The binder covers a surface of the acyl-CoA thioesterase from an Acidobacteriota bacterium where the edge of a β-strand runs beside a helix rich in aromatic residues, with loops bordering both. The strand offers backbone hydrogen bonds, and its surroundings offer largely nonpolar packing.

Target sequence: MRRAVTAVRVRYPEVDRMGVVHHTHFFVWFEIGRTELLRHLGCTYAELEEQGIFMPVVEVFCRYRSPARYDELLEVETALQEVSISRVAFSYHLRRTGSDRVLAEGRTVHATVNRGGEVIRLPVTYRDLLSRP

Starting minibinder, 68 residues: MREYEIVLTEEQALEGFAEAARLWAYGLVSEFSARRLPDGTWHARIVADDDVELPFDADGRVRLRVRR

The predicted pose of the binder on its target:
Amino acid sequence: MRRAVTAVRVRYPEVDRMGVVHHTHFFVWFEIGRTELLRHLGCTYAELEEQGIFMPVVEVFCRYRSPARYDELLEVETALQEVSISRVAFSYHLRRTGSDRVLAEGRTVHATVNRGGEVIRLPVTYRDLLSRP
Amino acid sequence: MREYEIVLTEEQALEGFAEAARLWAYGLVSEFSARRLPDGTWHARIVADDDVELPFDADGRVRLRVRR
């Protein structure tokens, strides 16, 4: 399973007056994680979109276990779960740096579409690139 | 925790994602999932604290509130 660990830090604008994360949602951190994973695999969103391939989210799942606080250093572990003809799925686990405890977990499924929003086949070169060990 | 299922327009789903994320930060939502249906609407499932109200107004907006 292809995966990457990306560091994120809870910033001051992301917390409320009680010190609990405010305006920050795990989907933003998940997006950072999958963007970095694709970059490590040599398959950036920018390159895909230049080739006319877009990957909008069509399914999302999140399970929240514990809150995050200002100035905490977190790690989002992002993994490719599935690469099919017209779909790519990612999983996510959010942890504090140095801890095995999962704060949140998630999954997103993305359809591969053209500029007009029609479902297309993900070209075999990209499917091979994303599927390599 | 209570489980809610609802069909949302795409605009409602975008608002619901943002509101669920806010309530996540306070520990009031424990799960959120959504799937886009072929007609362009979204089927969403939310697991939230018993004190959270999930009102949906006549304009199709989703608001999540904490009940005191």

The binder's second strand pairs with the target's edge, its S30, F32, A34 and R36 making backbone hydrogen bonds to target Y64, C62, V60 and V58, respectively. From the binder's helix, F17 rests against target F26's neighbor F27 and against V60, while binder W24 meets target F26 and Y64. All structures and binding outcomes here are predictions from computed models of the interface, not measurements. Each variant is made from, and compared with, the best design so far, called the incumbent.

A variant carrying A34F and R36M is predicted to bind more weakly than the starting design. Both positions lie on the pairing strand, opposite target V60 and V58. The variant cannot be placed reliably on the target, so its contacts are unknown, and neither substitution can be singled out. The starting design remains the incumbent.

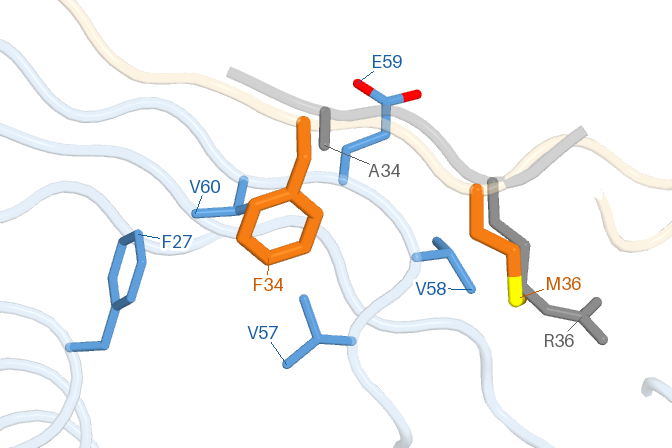
A34F and R36M laid onto the earlier pose near target F27, V58 and V60, with old side chains gray, new ones orange and target residues blue. Only one of the repeated predictions is pictured each time, with dashes for its possible hydrogen bonds; the discussion ignores those that don't recur across predictions.

With A18N and F32Y, the modelled interface improves, and both are carried forward. Helix position 18 has no stable target contact before or after, and binder Y32 keeps the backbone bond to target C62. Tyrosine preserves the aromatic ring while adding a hydroxyl, but the contacts do not explain the gain.

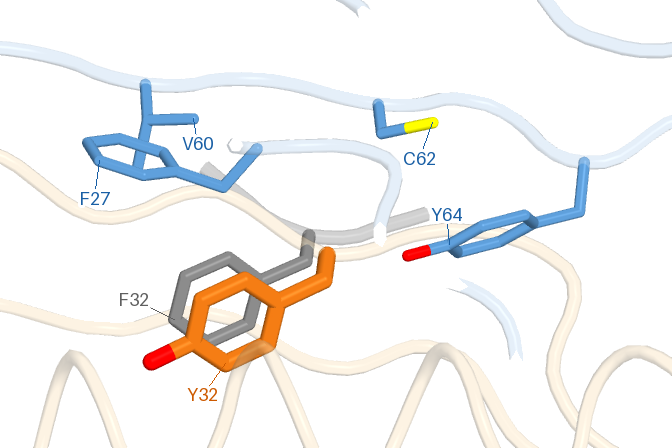
F32Y beside target F27, V60, C62 and Y64.

Together, A25P and E31Q are predicted to improve binding greatly, giving a new incumbent. Near the end of the binder's helix, alanine grazes target H22 and P67, whereas proline grazes P67 and A68. Binder Q31 still lies against target F61 but gives up the glutamate's salt bridge to R63, and binder W24 gains contact with target L94. The salt bridge is evidently dispensable, and proline may reseat the end of the helix, though the two effects cannot be separated.

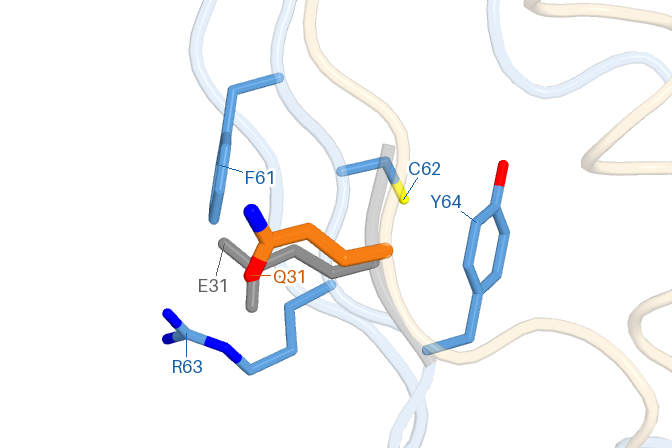
E31Q with target F61, C62, R63 and Y64.

The helix substitutions L14Y and A20W make the modelled interaction much weaker and are dropped. Binder L14 and A20 touch target F27 and Y64, respectively, but neither replacement finds a lasting partner. Binder W24 also loses its hydrogen bond to the target S66 backbone and its packing with A68 and L94. The larger rings probably keep the helix from settling.

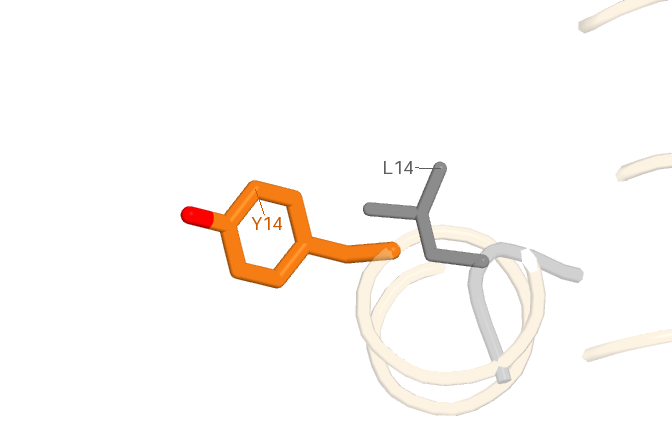
L14Y, with the old binder laid onto the new pose and no target residue near enough to draw.

Combining Y26H with S33G is predicted to impair binding, so the incumbent stands. Binder H26 gains contact with target V20, as does binder Q31 with target R63, but G33 only brushes target V60 and F61, where serine sits firmly against F61. Glycine's flexibility and missing side chain may cost the strand more than the new contacts repay.

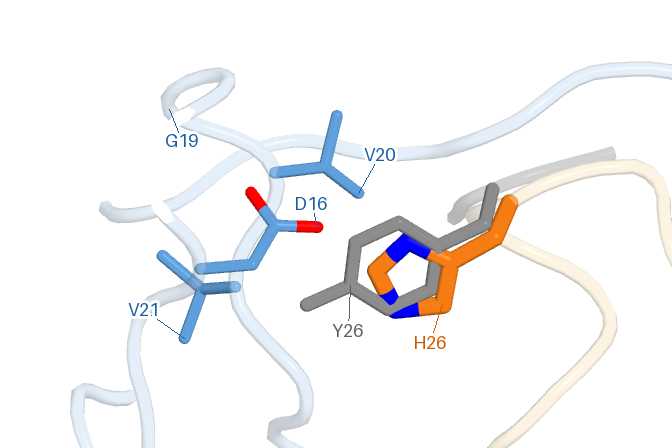
Y26H near target D16, G19, V20 and V21.

G27E and S30N leave predicted binding about the same and are not retained. In the binder's loop, glutamate makes fuller contact with target P67 than glycine does. Binder N30 preserves the bond to target Y64, as expected of an interaction made through the backbone.

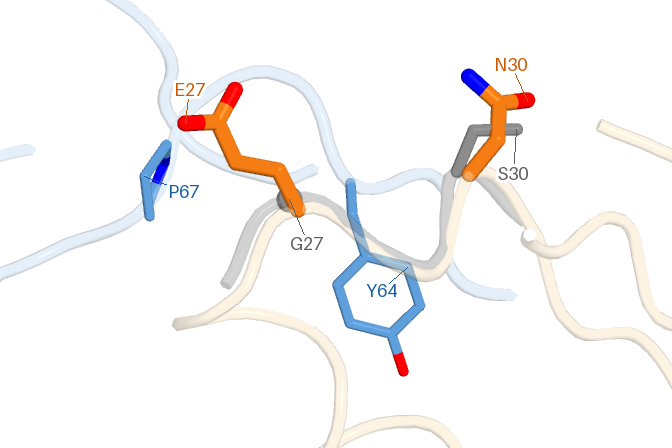
S30N and G27E with target Y64 and P67.

The variant with G16A and A48V is predicted to bind more tightly and becomes the incumbent. Neither position engages the target consistently, before or after. Elsewhere, binder N18 gains a hydrogen bond to target H25 and binder A21 meets target T24, while binder W24 leaves target L94. Alanine suits a helix and valine a strand, so better support for the binder's fold is a plausible cause.

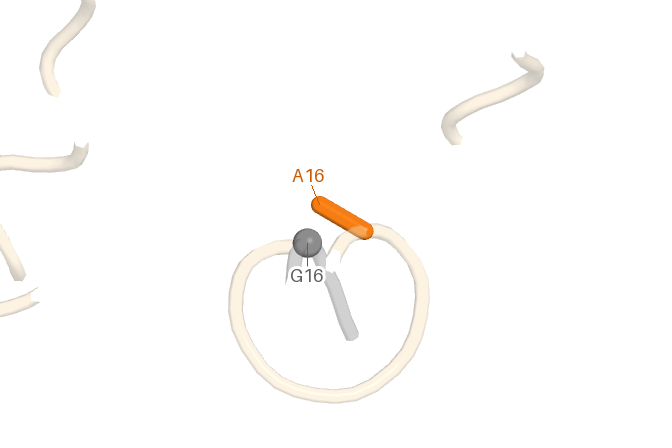
G16A, with no target residue close enough to show.

On introducing A20Q and R36M, the modelled interface deteriorates, and neither is kept. Binder Q20 adds a hydrogen bond to target Y64, and binder M36 preserves arginine's contacts with target V58. However, binder F17, N18 and A21 lose their respective contacts with target V60, H25 and T24. The longer side chain at position 20 may displace the helix, although a cost from R36M cannot be excluded.

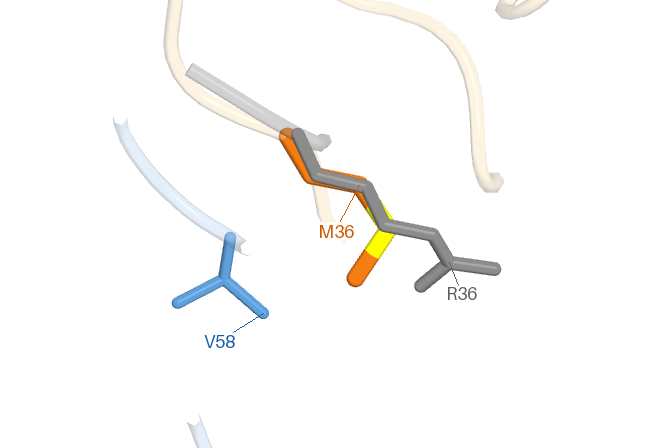
R36M next to target V58.

L54P alone makes the modelled interaction stronger and joins the incumbent. Neither residue at this loop position holds a target contact, and binder W24 actually loses packing with target L103 and A104. Proline may stiffen the loop usefully, but the contacts offer no explanation.

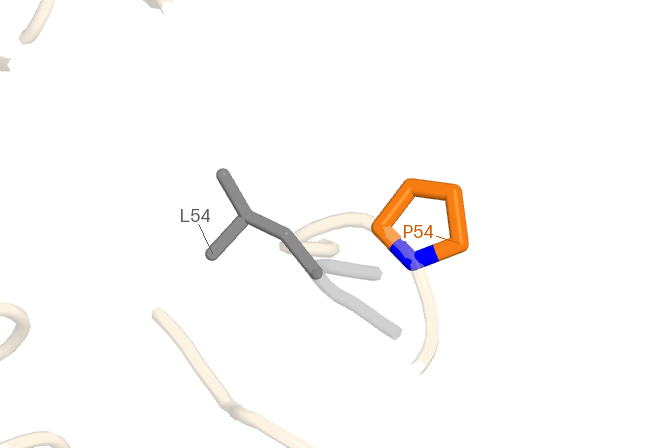
L54P, with no target residue within drawing distance.

F17Q is predicted to impair binding and is discarded. The binder's phenylalanine spans target F26 and F27 on the helix and V60 and C62 on the strand, whereas glutamine reaches only F27. Binder L14, A21 and W42 also part from target F27, F26 and V57, respectively. A flexible amide appears to fill this nonpolar site poorly.

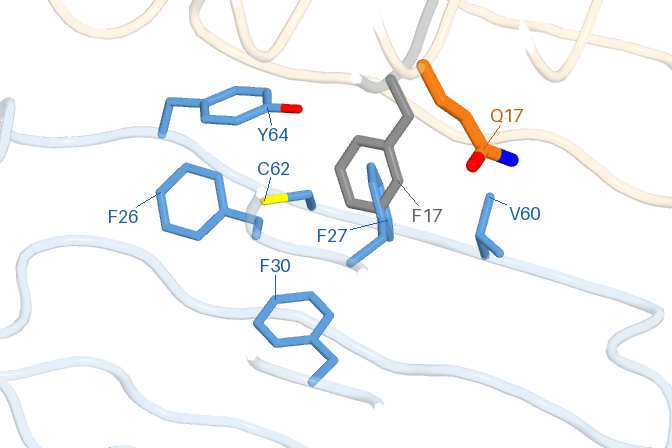
F17Q among target F26, F27, F30, V60, C62 and Y64.

With P25A and A34L, the modelled interface deteriorates sharply, leaving the incumbent in place. Binder P25 rests on target Y70, while alanine only skims P67 and A68. Binder L34 keeps the backbone bond to target V60, but binder L14, Y32 and W42 lose packing with target F27, V60 and V57. Losing the proline, crowding the strand, or both could be responsible.

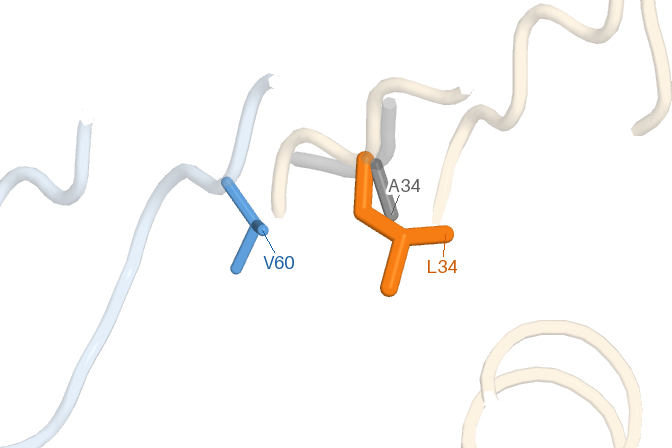
A34L opposite target V60.

The R61M variant is predicted to bind more weakly and is set aside. This position in the binder's fifth strand has no persistent target contact with either side chain. Any benefit of arginine therefore seems indirect, and the contacts do not reveal it.

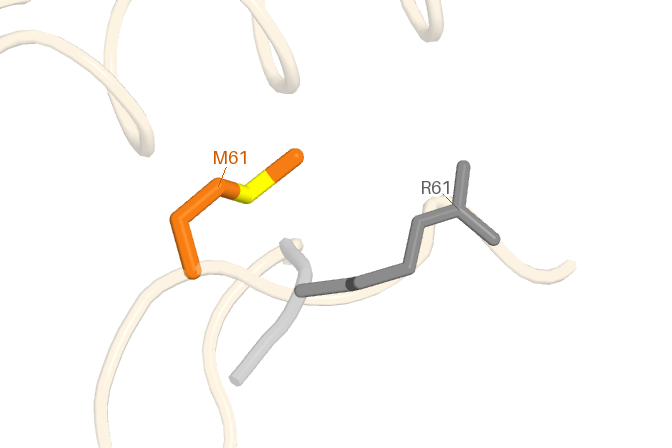
R61M, with the old binder laid onto the new pose and no target residue close enough to draw.

F17Y makes the modelled interaction much weaker, so phenylalanine stays. Tyrosine still lies against target F26 and F27 and forms hydrogen bonds to their backbone, but no longer reaches V60 or C62. Binder W24 regains target L94, while binder L14, A21 and W42 lose the same contacts as with F17Q. Accommodating the hydroxyl apparently draws the ring away from the target strand, a loss the new bonds do not offset.

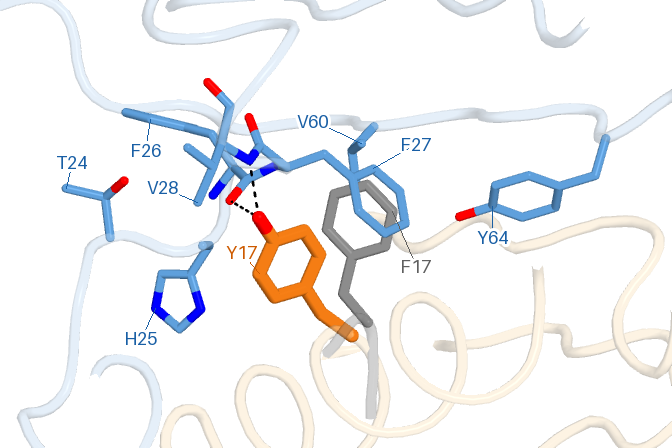
F17Y with target residues including F26, F27, V60 and Y64.

After E15S and R61E, the modelled interface is essentially unchanged, and the incumbent is kept. Neither binder position makes a stable target contact in either form. Unless the substitutions offset each other, position 61 does not need a positive charge.

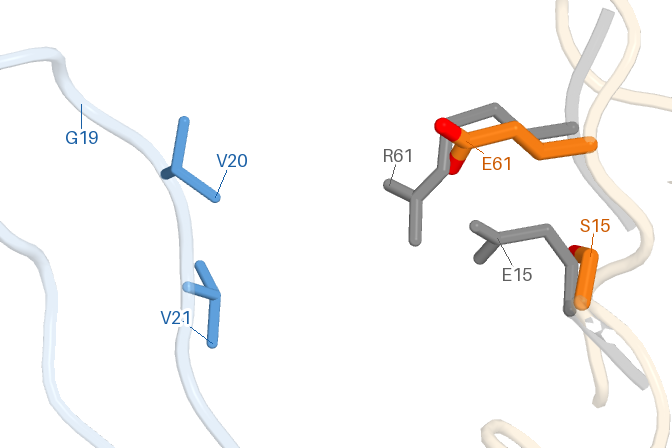
R61E and E15S, shown with target G19, V20 and V21.

E15D and R61F, at the same positions, are predicted to impair binding and are not adopted. Again no direct contact accounts for the result. Taken with the methionine and glutamate variants, it suggests that binder position 61 suits a charged side chain better than a hydrophobic one, though aspartate may also destabilize the helix.

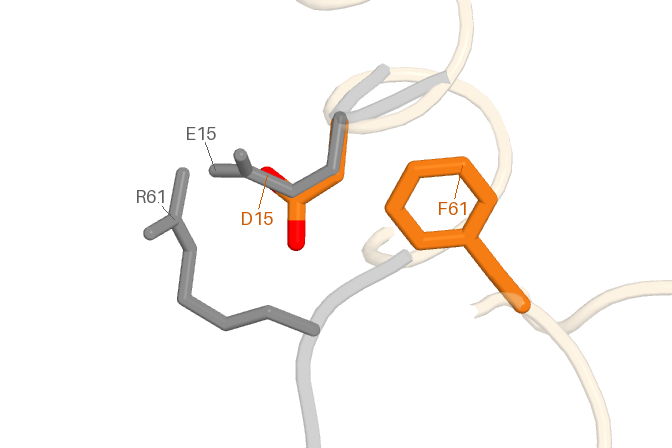
R61F and E15D, with the old binder laid onto the new pose and no target residue near enough to show.

A variant pairing R22L with A34L is predicted to bind far more weakly and is rejected. Helix position 22 has no regular target partner either way, and binder L34 retains its backbone bond. Binder W24, Y32 and W42 lose packing with target S66, V60 and V57. The latter two losses occur in both A34L variants, as does a new contact between binder Q31 and target R63, which points to bulk at position 34 without isolating it.

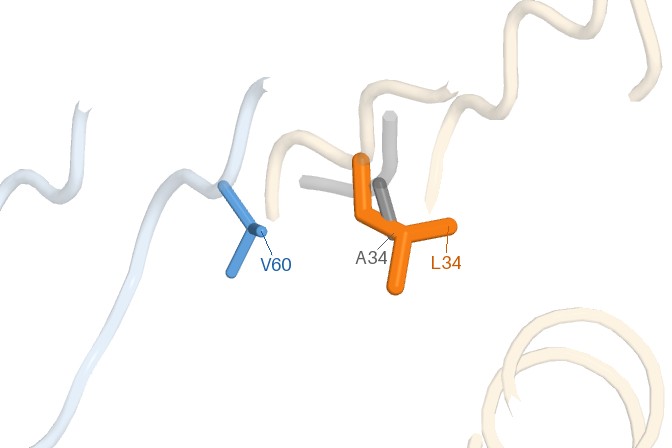
A34L alongside target V60.

With R22W and Y32L, the modelled interaction gets much weaker, and the incumbent holds. Unlike arginine, binder W22 reaches target D16 and H23. Binder L32 keeps its backbone bond but trades packing on target V60 for F27, and binder Q31 forms a hydrogen bond to target R63. The binder shifts, separating its L14 from target F27 and its F17 from target F26 and C62. The new contacts seem to come at the expense of the central ones.

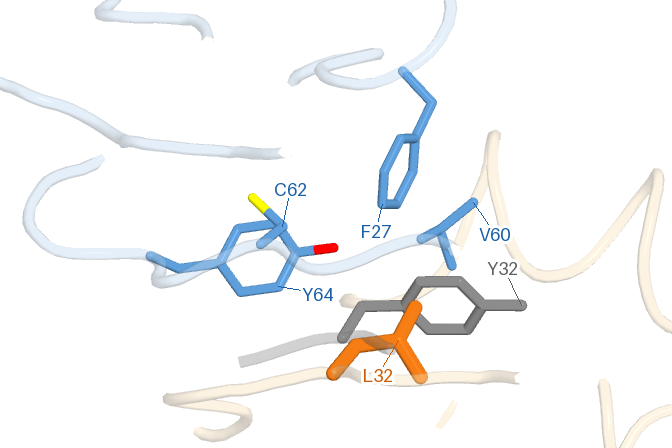
Y32L near target F27, V60, C62 and Y64.

The best design overall is the incumbent established by L54P, which also carries G16A, A18N, A25P, E31Q, F32Y and A48V. Its interface is modelled with confidence, and it is predicted to bind far more tightly than the starting design.

Final sequence: MREYEIVLTEEQALEAFNEAARLWPYGLVSQYSARRLPDGTWHARIVVDDDVEPPFDADGRVRLRVRR

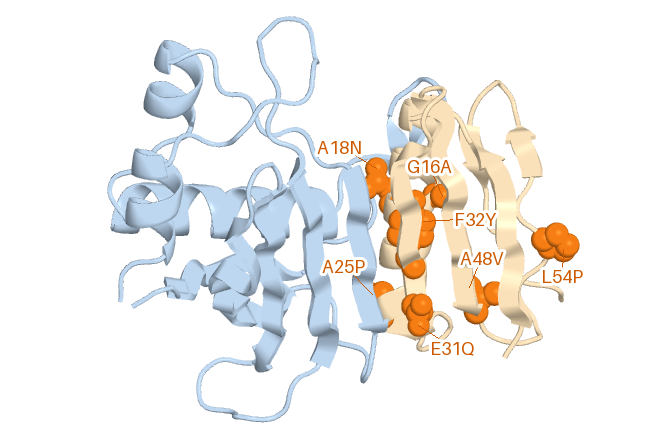
The final complex, with the target pale blue, the binder pale orange and side chains that differ from the start as orange spheres.

The predictions favor a binder that pairs with the target's strand while seating a helix against the adjacent aromatic surface. Binder positions 30, 32, 34 and 36 supply the backbone bonds, apparently best with an aromatic residue at 32 and a small one at 34. Around them, binder Q31 and S33 cover target F61, binder R35 meets target E59, and binder W42 covers target V57 and V58.

On the helix, position 17 favors phenylalanine, whose nonpolar ring bridges the target's helix and strand. Binder W24 spreads over target F26, W29, Y64, L74 and the S66–A68 loop, with a hydrogen bond to the S66 backbone. The favored helix also has leucine at 14, alanines at 20 and 21, and proline at 25 against target Y70. Away from the interface, the models prefer proline at binder position 54 and seem to prefer a charged residue at 61. They disfavor polar groups at 17 and, on the less certain evidence of paired substitutions, large rings at 14, bulk at 20 or 34, and glycine at 33. Above all, they argue against gaining a hydrogen bond or peripheral contact at the price of the central hydrophobic packing.